# Mutating a minibinder against a DUF4327 family protein

The starting design was a 79-residue minibinder that laid two helices and a connecting loop against a largely helical site on its target, a DUF4327 family protein from Cyanophyceae.

Target sequence: MNQQVVHPMVKLQRQVRSLVDSKMIKPTDSIWKIALLYGDDWAYWKSELLEFEFSMQDPVSDLLAVESWEEDS

Starting binder sequence: SNKEYVREAFIHTMAWIKEVPNFTRDQQIIQVKGMIGFVNNVRALILEHAEELGEDYDRFLKTADSLLKILKKMLKALN

Structure prediction before any mutation:
Amino acid sequence: MNQQVVHPMVKLQRQVRSLVDSKMIKPTDSIWKIALLYGDDWAYWKSELLEFEFSMQDPVSDLLAVESWEEDS
Amino acid sequence: SNKEYVREAFIHTMAWIKEVPNFTRDQQIIQVKGMIGFVNNVRALILEHAEELGEDYDRFLKTADSLLKILKKMLKALN
Repeated sequence: MNQQVVHPMVKLQRQVRSLVDSKMIKPTDSIWKIALLYGDDWAYWKSELLEFEFSMQDPVSDLLAVESWEEDS
Repeated sequence: SNKEYVREAFIHTMAWIKEVPNFTRDQQIIQVKGMIGFVNNVRALILEHAEELGEDYDRFLKTADSLLKILKKMLKALN
């Protein structure tokens, strides 16, 4: 199962999917919920999400729907 | 703007604090620890952008410190 993936956003995506599966957050929650849970690590993930044109108000489901991060934008 | 980001960050933190009791103890610990780290990040952002924040600086810093006190008290009660 664990195929090595160069892109760091796949790691975030998998972690967020796990949070949804465990019902810690809902797919309809905003990216703010990810920010609150990631704490000290958020500054790093914030810069990555902004580079891919995500907004804090976007639903978690939009993040989970991305199928490819390569050459995005 | 950083001013709007900090306002939104506080709003969402306070809203989620109200939801924490609805989760399991282990989940609450994870949530509260996350929020402490997040508010520390916001506090650092406030310090970094003091000039831009102007007259809001003191108020934002006090709010961040108040939230940290609340969250740390919650964490202590969970442990």

On the binder's first helix, Tyr5, Glu8, Ala9 and His12 gathered around target Trp32. Further along, Thr13 met target Leu36, Trp16 lay against target Ile25, Lys33, Leu36 and Leu37, and Glu19 formed a salt bridge with target Lys33. Binder Phe23 in the loop joined Gln27, Ile30 and Gln31 of the second helix around target Met24. Binder Met35 made a backbone hydrogen bond with target Leu36, and binder Phe38 nestled among target Trp32, Ala35, Leu36 and Trp42.

All structures and binding effects described here were computed, and only experiments could confirm them.

## E8M

Our model suggested that E8M did not affect recognition of the target. Glu8, on the binder's first helix, rested against target Trp32, and methionine did the same. The contact probably relied on the aliphatic stretch that both side chains offer to the ring. The starting design remained the running best.

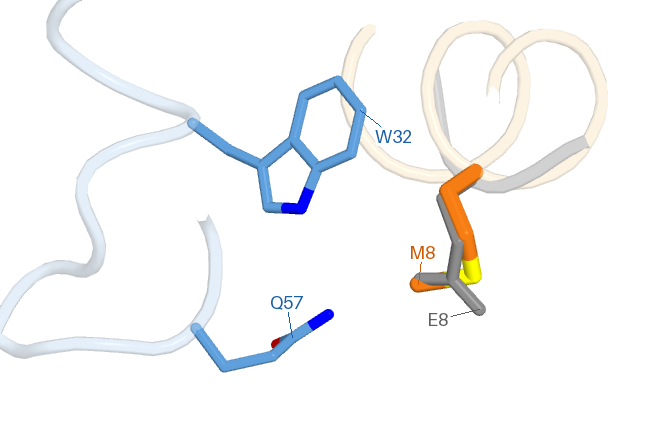
E8M beside target Trp32 and Gln57, with the old side chain in gray, the new one in orange and target residues in blue. Here and below, any dashes link polar atoms that lie close in one sampled model; the description keeps to bonds found in a majority of the models.

## Y5F

Relative to the running best, Y5F weakened the predicted association with the target. Binder Tyr5 had packed against target Trp32 and Lys46 and hydrogen-bonded to target Trp42. Phenylalanine touched all of these but lacked the hydroxyl for that bond. New contacts from binder Phe38 and Asn41 to target Gly39 apparently did not compensate, and tyrosine was retained.

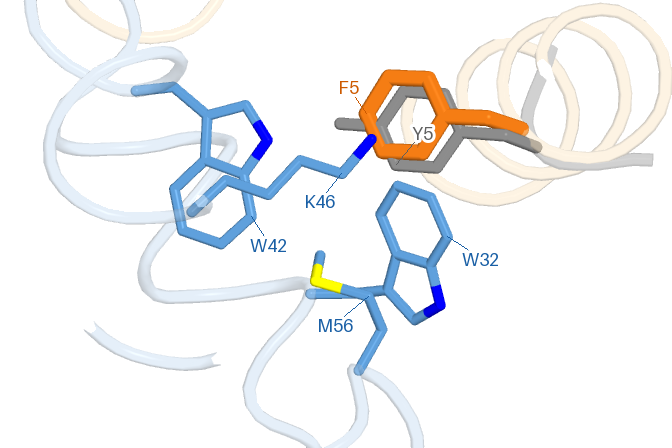
Y5F with target Trp32, Trp42, Lys46 and Met56.

## Q31M

Once Q31M was introduced, the design was predicted to bind neither more tightly nor more weakly. Gln31, on the binder's second helix, had leaned on target Met24 and Leu37, whereas methionine only grazed them. Binder Trp16 also lost target Ile25, and the salt bridge to target Lys33 disappeared. The contacts did not explain why these losses cost so little. The mutation was not kept.

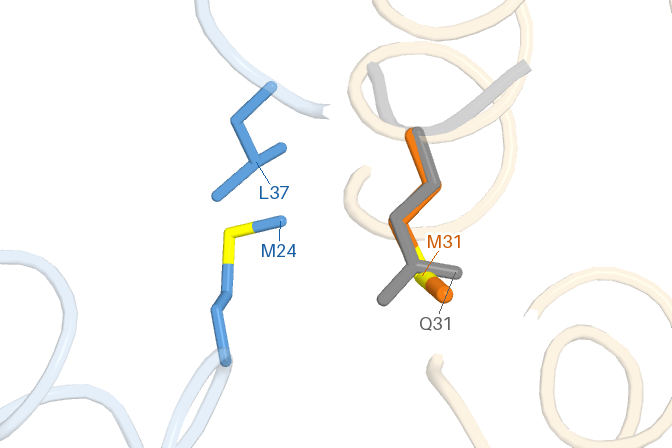
Q31M with target Met24 and Leu37.

## E8Q+T13Y+G34N

The E8Q+T13Y+G34N variant was expected to bind far more weakly than the running best. It could not be placed reliably on the target and was discarded. Beforehand, binder Glu8 had touched target Trp32, binder Thr13 had met target Leu36, and binder Gly34 had skimmed target Leu36, Leu37 and Gly39. Larger side chains at positions 13 and 34 may have crowded this close approach, although no mutation could be blamed individually.

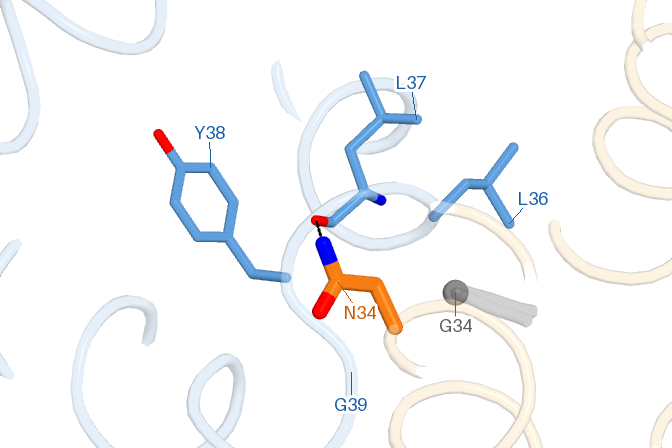
G34N with target Leu36, Leu37, Tyr38 and Gly39.

## L47E

The modelled binding of L47E was likely equal to that of the running best. Neither leucine nor glutamate at this position on the binder's second helix made a lasting contact with the target, which probably explained why the new charge mattered little. Leucine stayed.

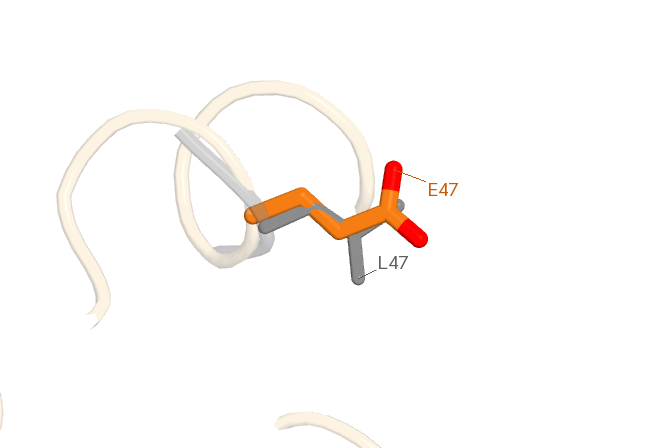
L47E, with no target residue near enough to be drawn.

## H12Q+W16R+Q31I

Our model suggested that H12Q+W16R+Q31I left recognition of the target about the same. Binder Gln12 still lay against target Trp32 but lacked histidine's hydrogen bond, while binder Ile31 preserved the contacts with target Met24 and Leu37. Binder Arg16 gave up packing against target Ile25 and Leu37, hydrogen-bonded to the backbone of target Met24, and brought its positive charge close to that of target Lys33. Gains and losses may have cancelled, and the starting design stood.

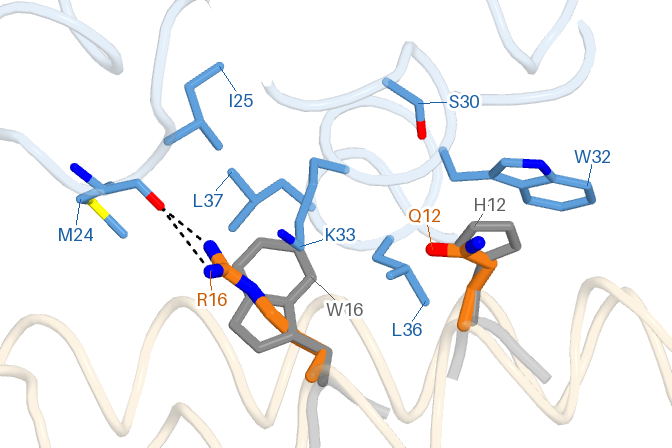
W16R and H12Q with target residues including Met24, Trp32, Lys33 and Leu36.

## A9G+H12Q+Q31I

Relative to the running best, A9G+H12Q+Q31I strengthened the predicted association with the target. Binder Gly9 only brushed target Trp32, where alanine had packed, and binder Gln12 again met that ring without a hydrogen bond. Binder Ile31 offered target Met24 and Leu37 a nonpolar partner in place of glutamine. Elsewhere, binder Asn41 gained a hydrogen bond to the backbone of target Gly39, while binder Glu19 lost its salt bridge and binder Met35 its packing against target Leu36.

A closer hydrophobic match at position 31, or extra room at position 9, may have helped, but neither was tested alone. All three mutations were carried forward in the new running best.

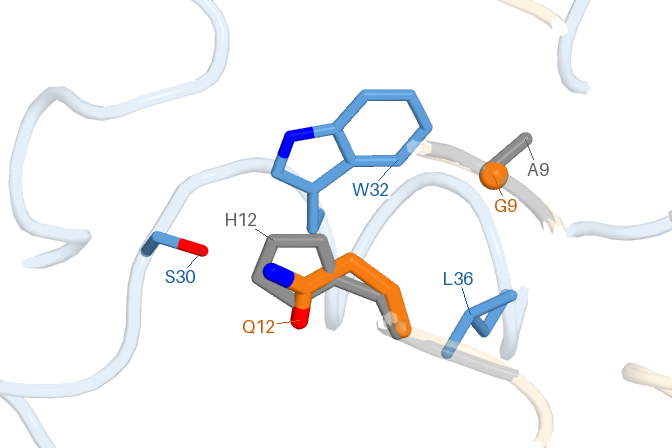
H12Q and A9G with target Ser30, Trp32 and Leu36.

## N41H

Once N41H was introduced, the design became a tighter binder in the model. Asn41, on the binder's second helix, had hydrogen-bonded to the backbone of target loop residues Gly39 and Asp40. Histidine instead settled against Trp42 and Ala43 in the adjoining target helix. Covering that surface with a flat ring was plausibly worth more than hydrogen bonds for which water competes. N41H joined the running best.

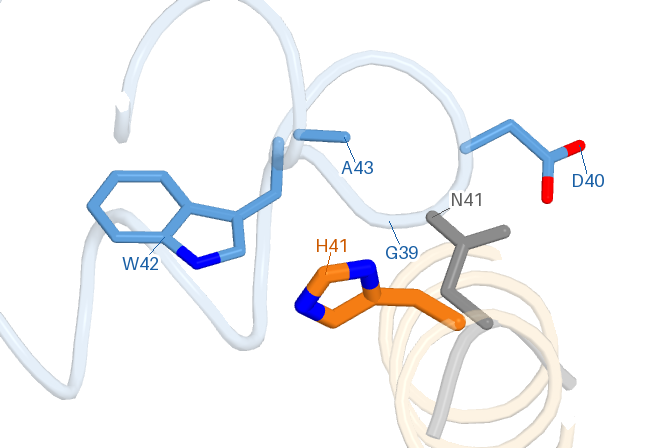
N41H with target Gly39, Asp40, Trp42 and Ala43.

## E8V+G34A+F38M

One would have expected E8V+G34A+F38M to bind far more weakly than the running best. No dependable bound arrangement emerged, and the variant was dropped. Besides changing binder Glu8 next to target Trp32, it added a methyl group where binder Gly34 approached the target and replaced the ring of binder Phe38 with a flexible chain. Either crowding or lost aromatic packing could have contributed.

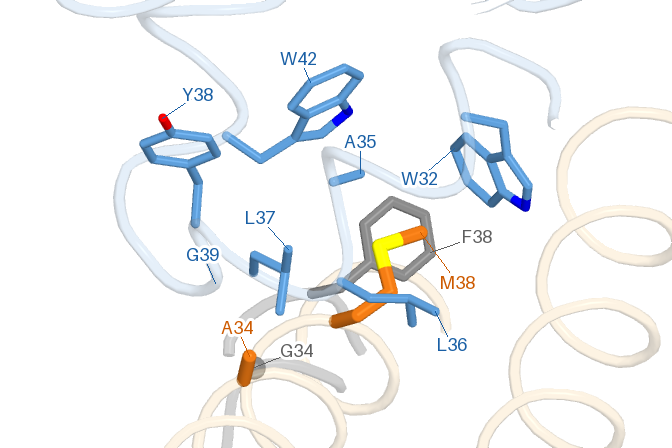
F38M and G34A with target residues including Trp32, Leu36, Gly39 and Trp42.

## E8V+T13I+F38I

The computed binding of E8V+T13I+F38I was likely far worse than that of the running best. Its placement was too uncertain to reveal new contacts, and it was set aside. Binder Glu8 had rested on target Trp32, and binder Thr13 by now only grazed target Leu36. Binder Phe38 had reached both target Trp32 and Trp42, a span that the shorter, branched isoleucine might not cover, although its effect was not isolated.

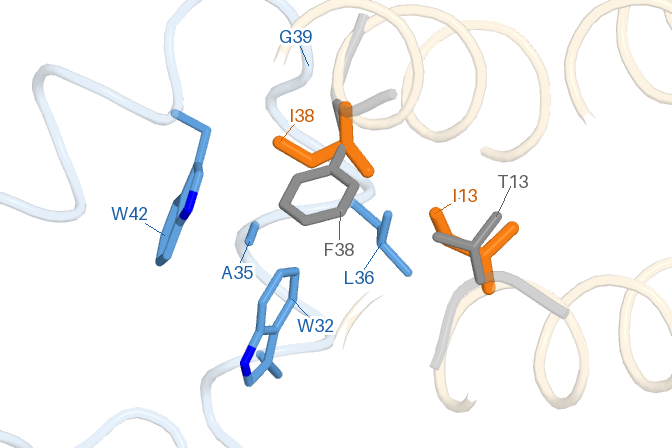
F38I and T13I with target Trp32, Ala35, Leu36, Gly39 and Trp42.

## Q12W+Q27L+F38I

Our model suggested that Q12W+Q27L+F38I severely hindered recognition of the target. Binder Gln12 had contacted target Trp32 and binder Gln27 target Met24, but the variant gave no trustworthy complex for comparison and was rejected. Removal of binder Phe38 was common to this variant and the preceding two, which pointed to that ring without proving it responsible.

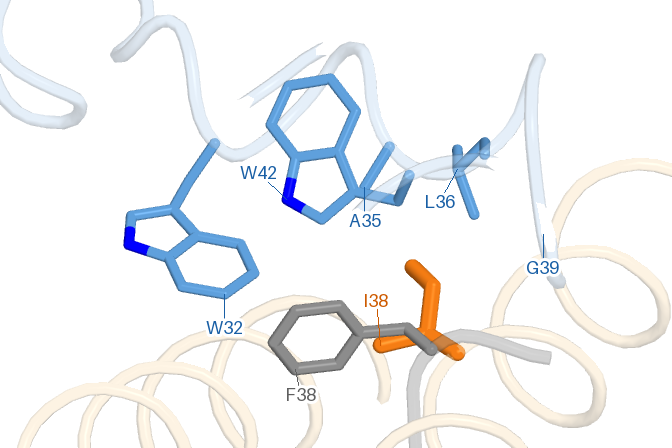
F38I with target Trp32, Ala35, Leu36, Gly39 and Trp42.

## F23Y

Relative to the running best, F23Y did not appreciably alter the predicted association with the target. In the binder's loop, tyrosine kept phenylalanine's packing against target Met24 and added a hydrogen bond to that residue's backbone. The bond may only have repaid the cost of taking the hydroxyl out of water. Phenylalanine was retained.

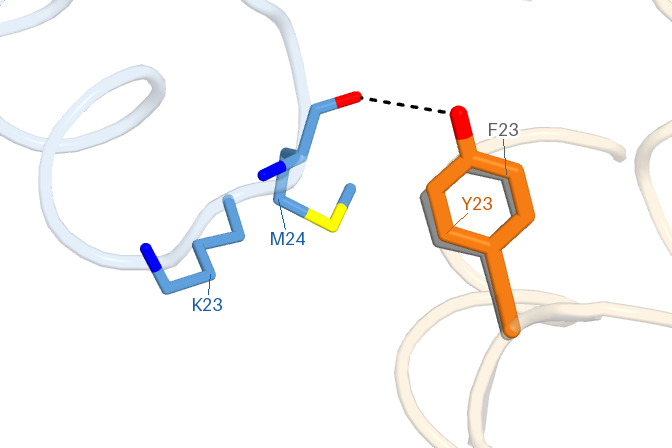
F23Y with target Lys23 and Met24.

## H41V

Once H41V was introduced, the design was predicted to be a weaker binder. Valine touched target Asp40 instead of covering target Trp42 and Ala43, and binder Phe38 also lost contact with that tryptophan. The small, branched side chain seemed unable to reach the surface that histidine had covered, so hydrophobicity alone appeared insufficient. The binder kept His41.

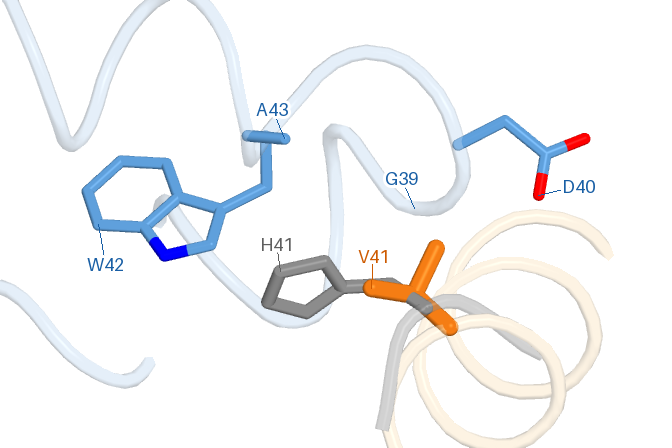
H41V with target Gly39, Asp40, Trp42 and Ala43.

## A50K

The A50K variant was expected to bind about as tightly as the running best. Neither alanine nor lysine at this second-helix position of the binder engaged the target consistently. As with L47E, a charge away from the interface seemed to be tolerated without benefit, and it was not adopted.

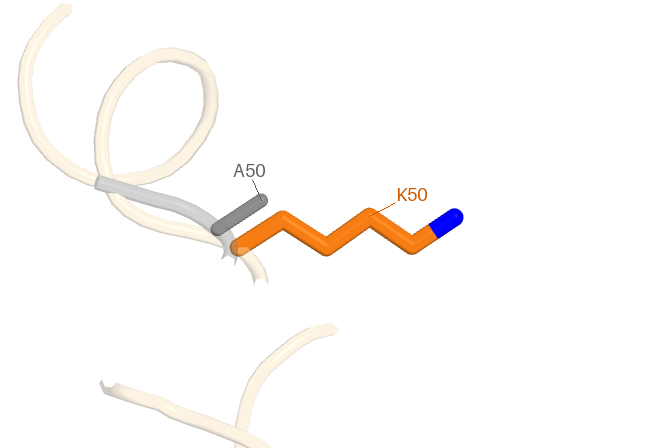
A50K, with no target residue close enough to appear.

## F23H+M35F+H41R

Modelled binding for F23H+M35F+H41R was likely much poorer than for the running best. Binder His23 hydrogen-bonded to the backbone of target Met24 but lost phenylalanine's packing there. Binder Arg41 made only glancing contact with target Asp40 and Ala43, and neither it nor binder Phe38 packed against target Trp42.

Binder Phe35 kept the backbone bond to target Leu36 and added packing against it, and the salt bridge from binder Glu19 to target Lys33 returned. The packing lost at both ends of the site probably outweighed these gains. None of the mutations was kept.

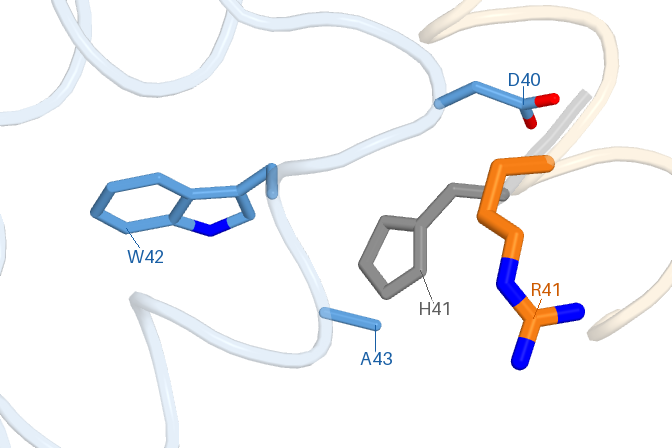
H41R with target Asp40, Trp42 and Ala43.

## F23Y+I30E+H41Y

Our model suggested that F23Y+I30E+H41Y hindered recognition of the target. Binder Tyr23 again added a bond to the backbone of target Met24. Binder Tyr41 preserved the packing against target Trp42 and Ala43 and gained a hydrogen bond to target Lys46, while binder Glu30 touched target Met24 as isoleucine had.

The contacts alone therefore did not explain the decline. A carboxylate beside nonpolar methionine was a plausible cause, but H41Y could not be excluded. The running best was unchanged.

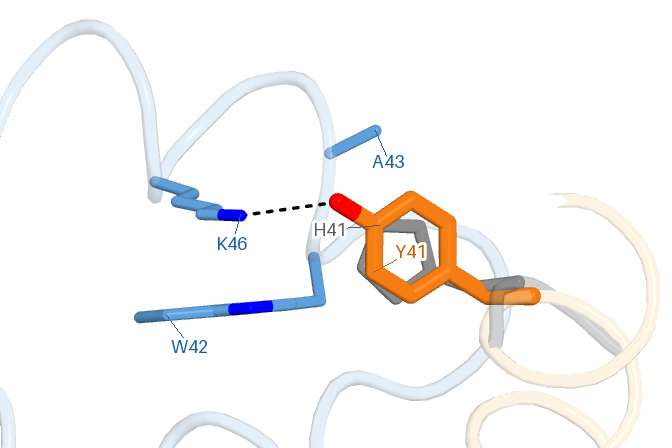
H41Y with target Trp42, Ala43 and Lys46.

## The final design: A9G+H12Q+Q31I+N41H

The best design overall carried A9G+H12Q+Q31I+N41H. It was predicted to bind far better than the starting design, and its interface was modelled with confidence.

Final binder sequence: SNKEYVREGFIQTMAWIKEVPNFTRDQQIIIVKGMIGFVNHVRALILEHAEELGEDYDRFLKTADSLLKILKKMLKALN

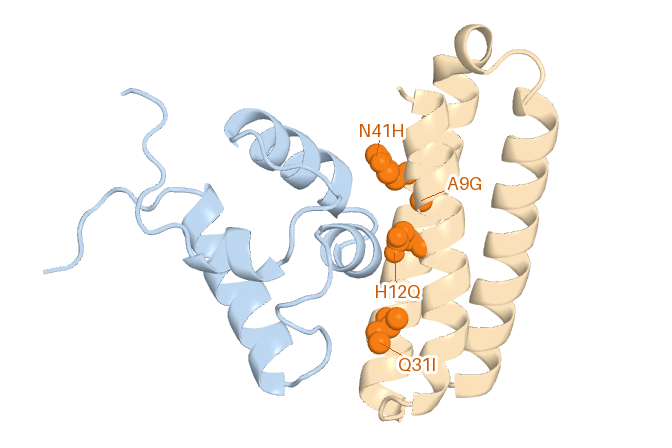
The whole final complex, with the target in pale blue, the binder in pale orange and the side chains that differ from the start as orange spheres.

## What this target wants from a binder

The predictions favored rings against the target's tryptophans: binder Tyr5, with its hydroxyl bonded to target Trp42; binder Phe38, spanning target Trp32 and Trp42; and binder His41, covering target Trp42 and Ala43. They also favored a largely nonpolar surround for target Met24, Leu36 and Leu37, supplied by binder Trp16, Phe23, Ile30 and Ile31, with the backbone of binder Met35 bonded to target Leu36. The binder's Gly9, Gln12 and Ile31 were favored only as a set.

The changes to avoid in the binder were removing the Tyr5 hydroxyl and putting valine at position 41. Combined mutations also argued, less directly, against replacing Phe38, enlarging Gly34 or Thr13, and placing a charge at position 30 or 41. Extra hydrogen bonds and salt bridges did not reliably improve predicted binding, which appeared to depend more on well-fitted packing.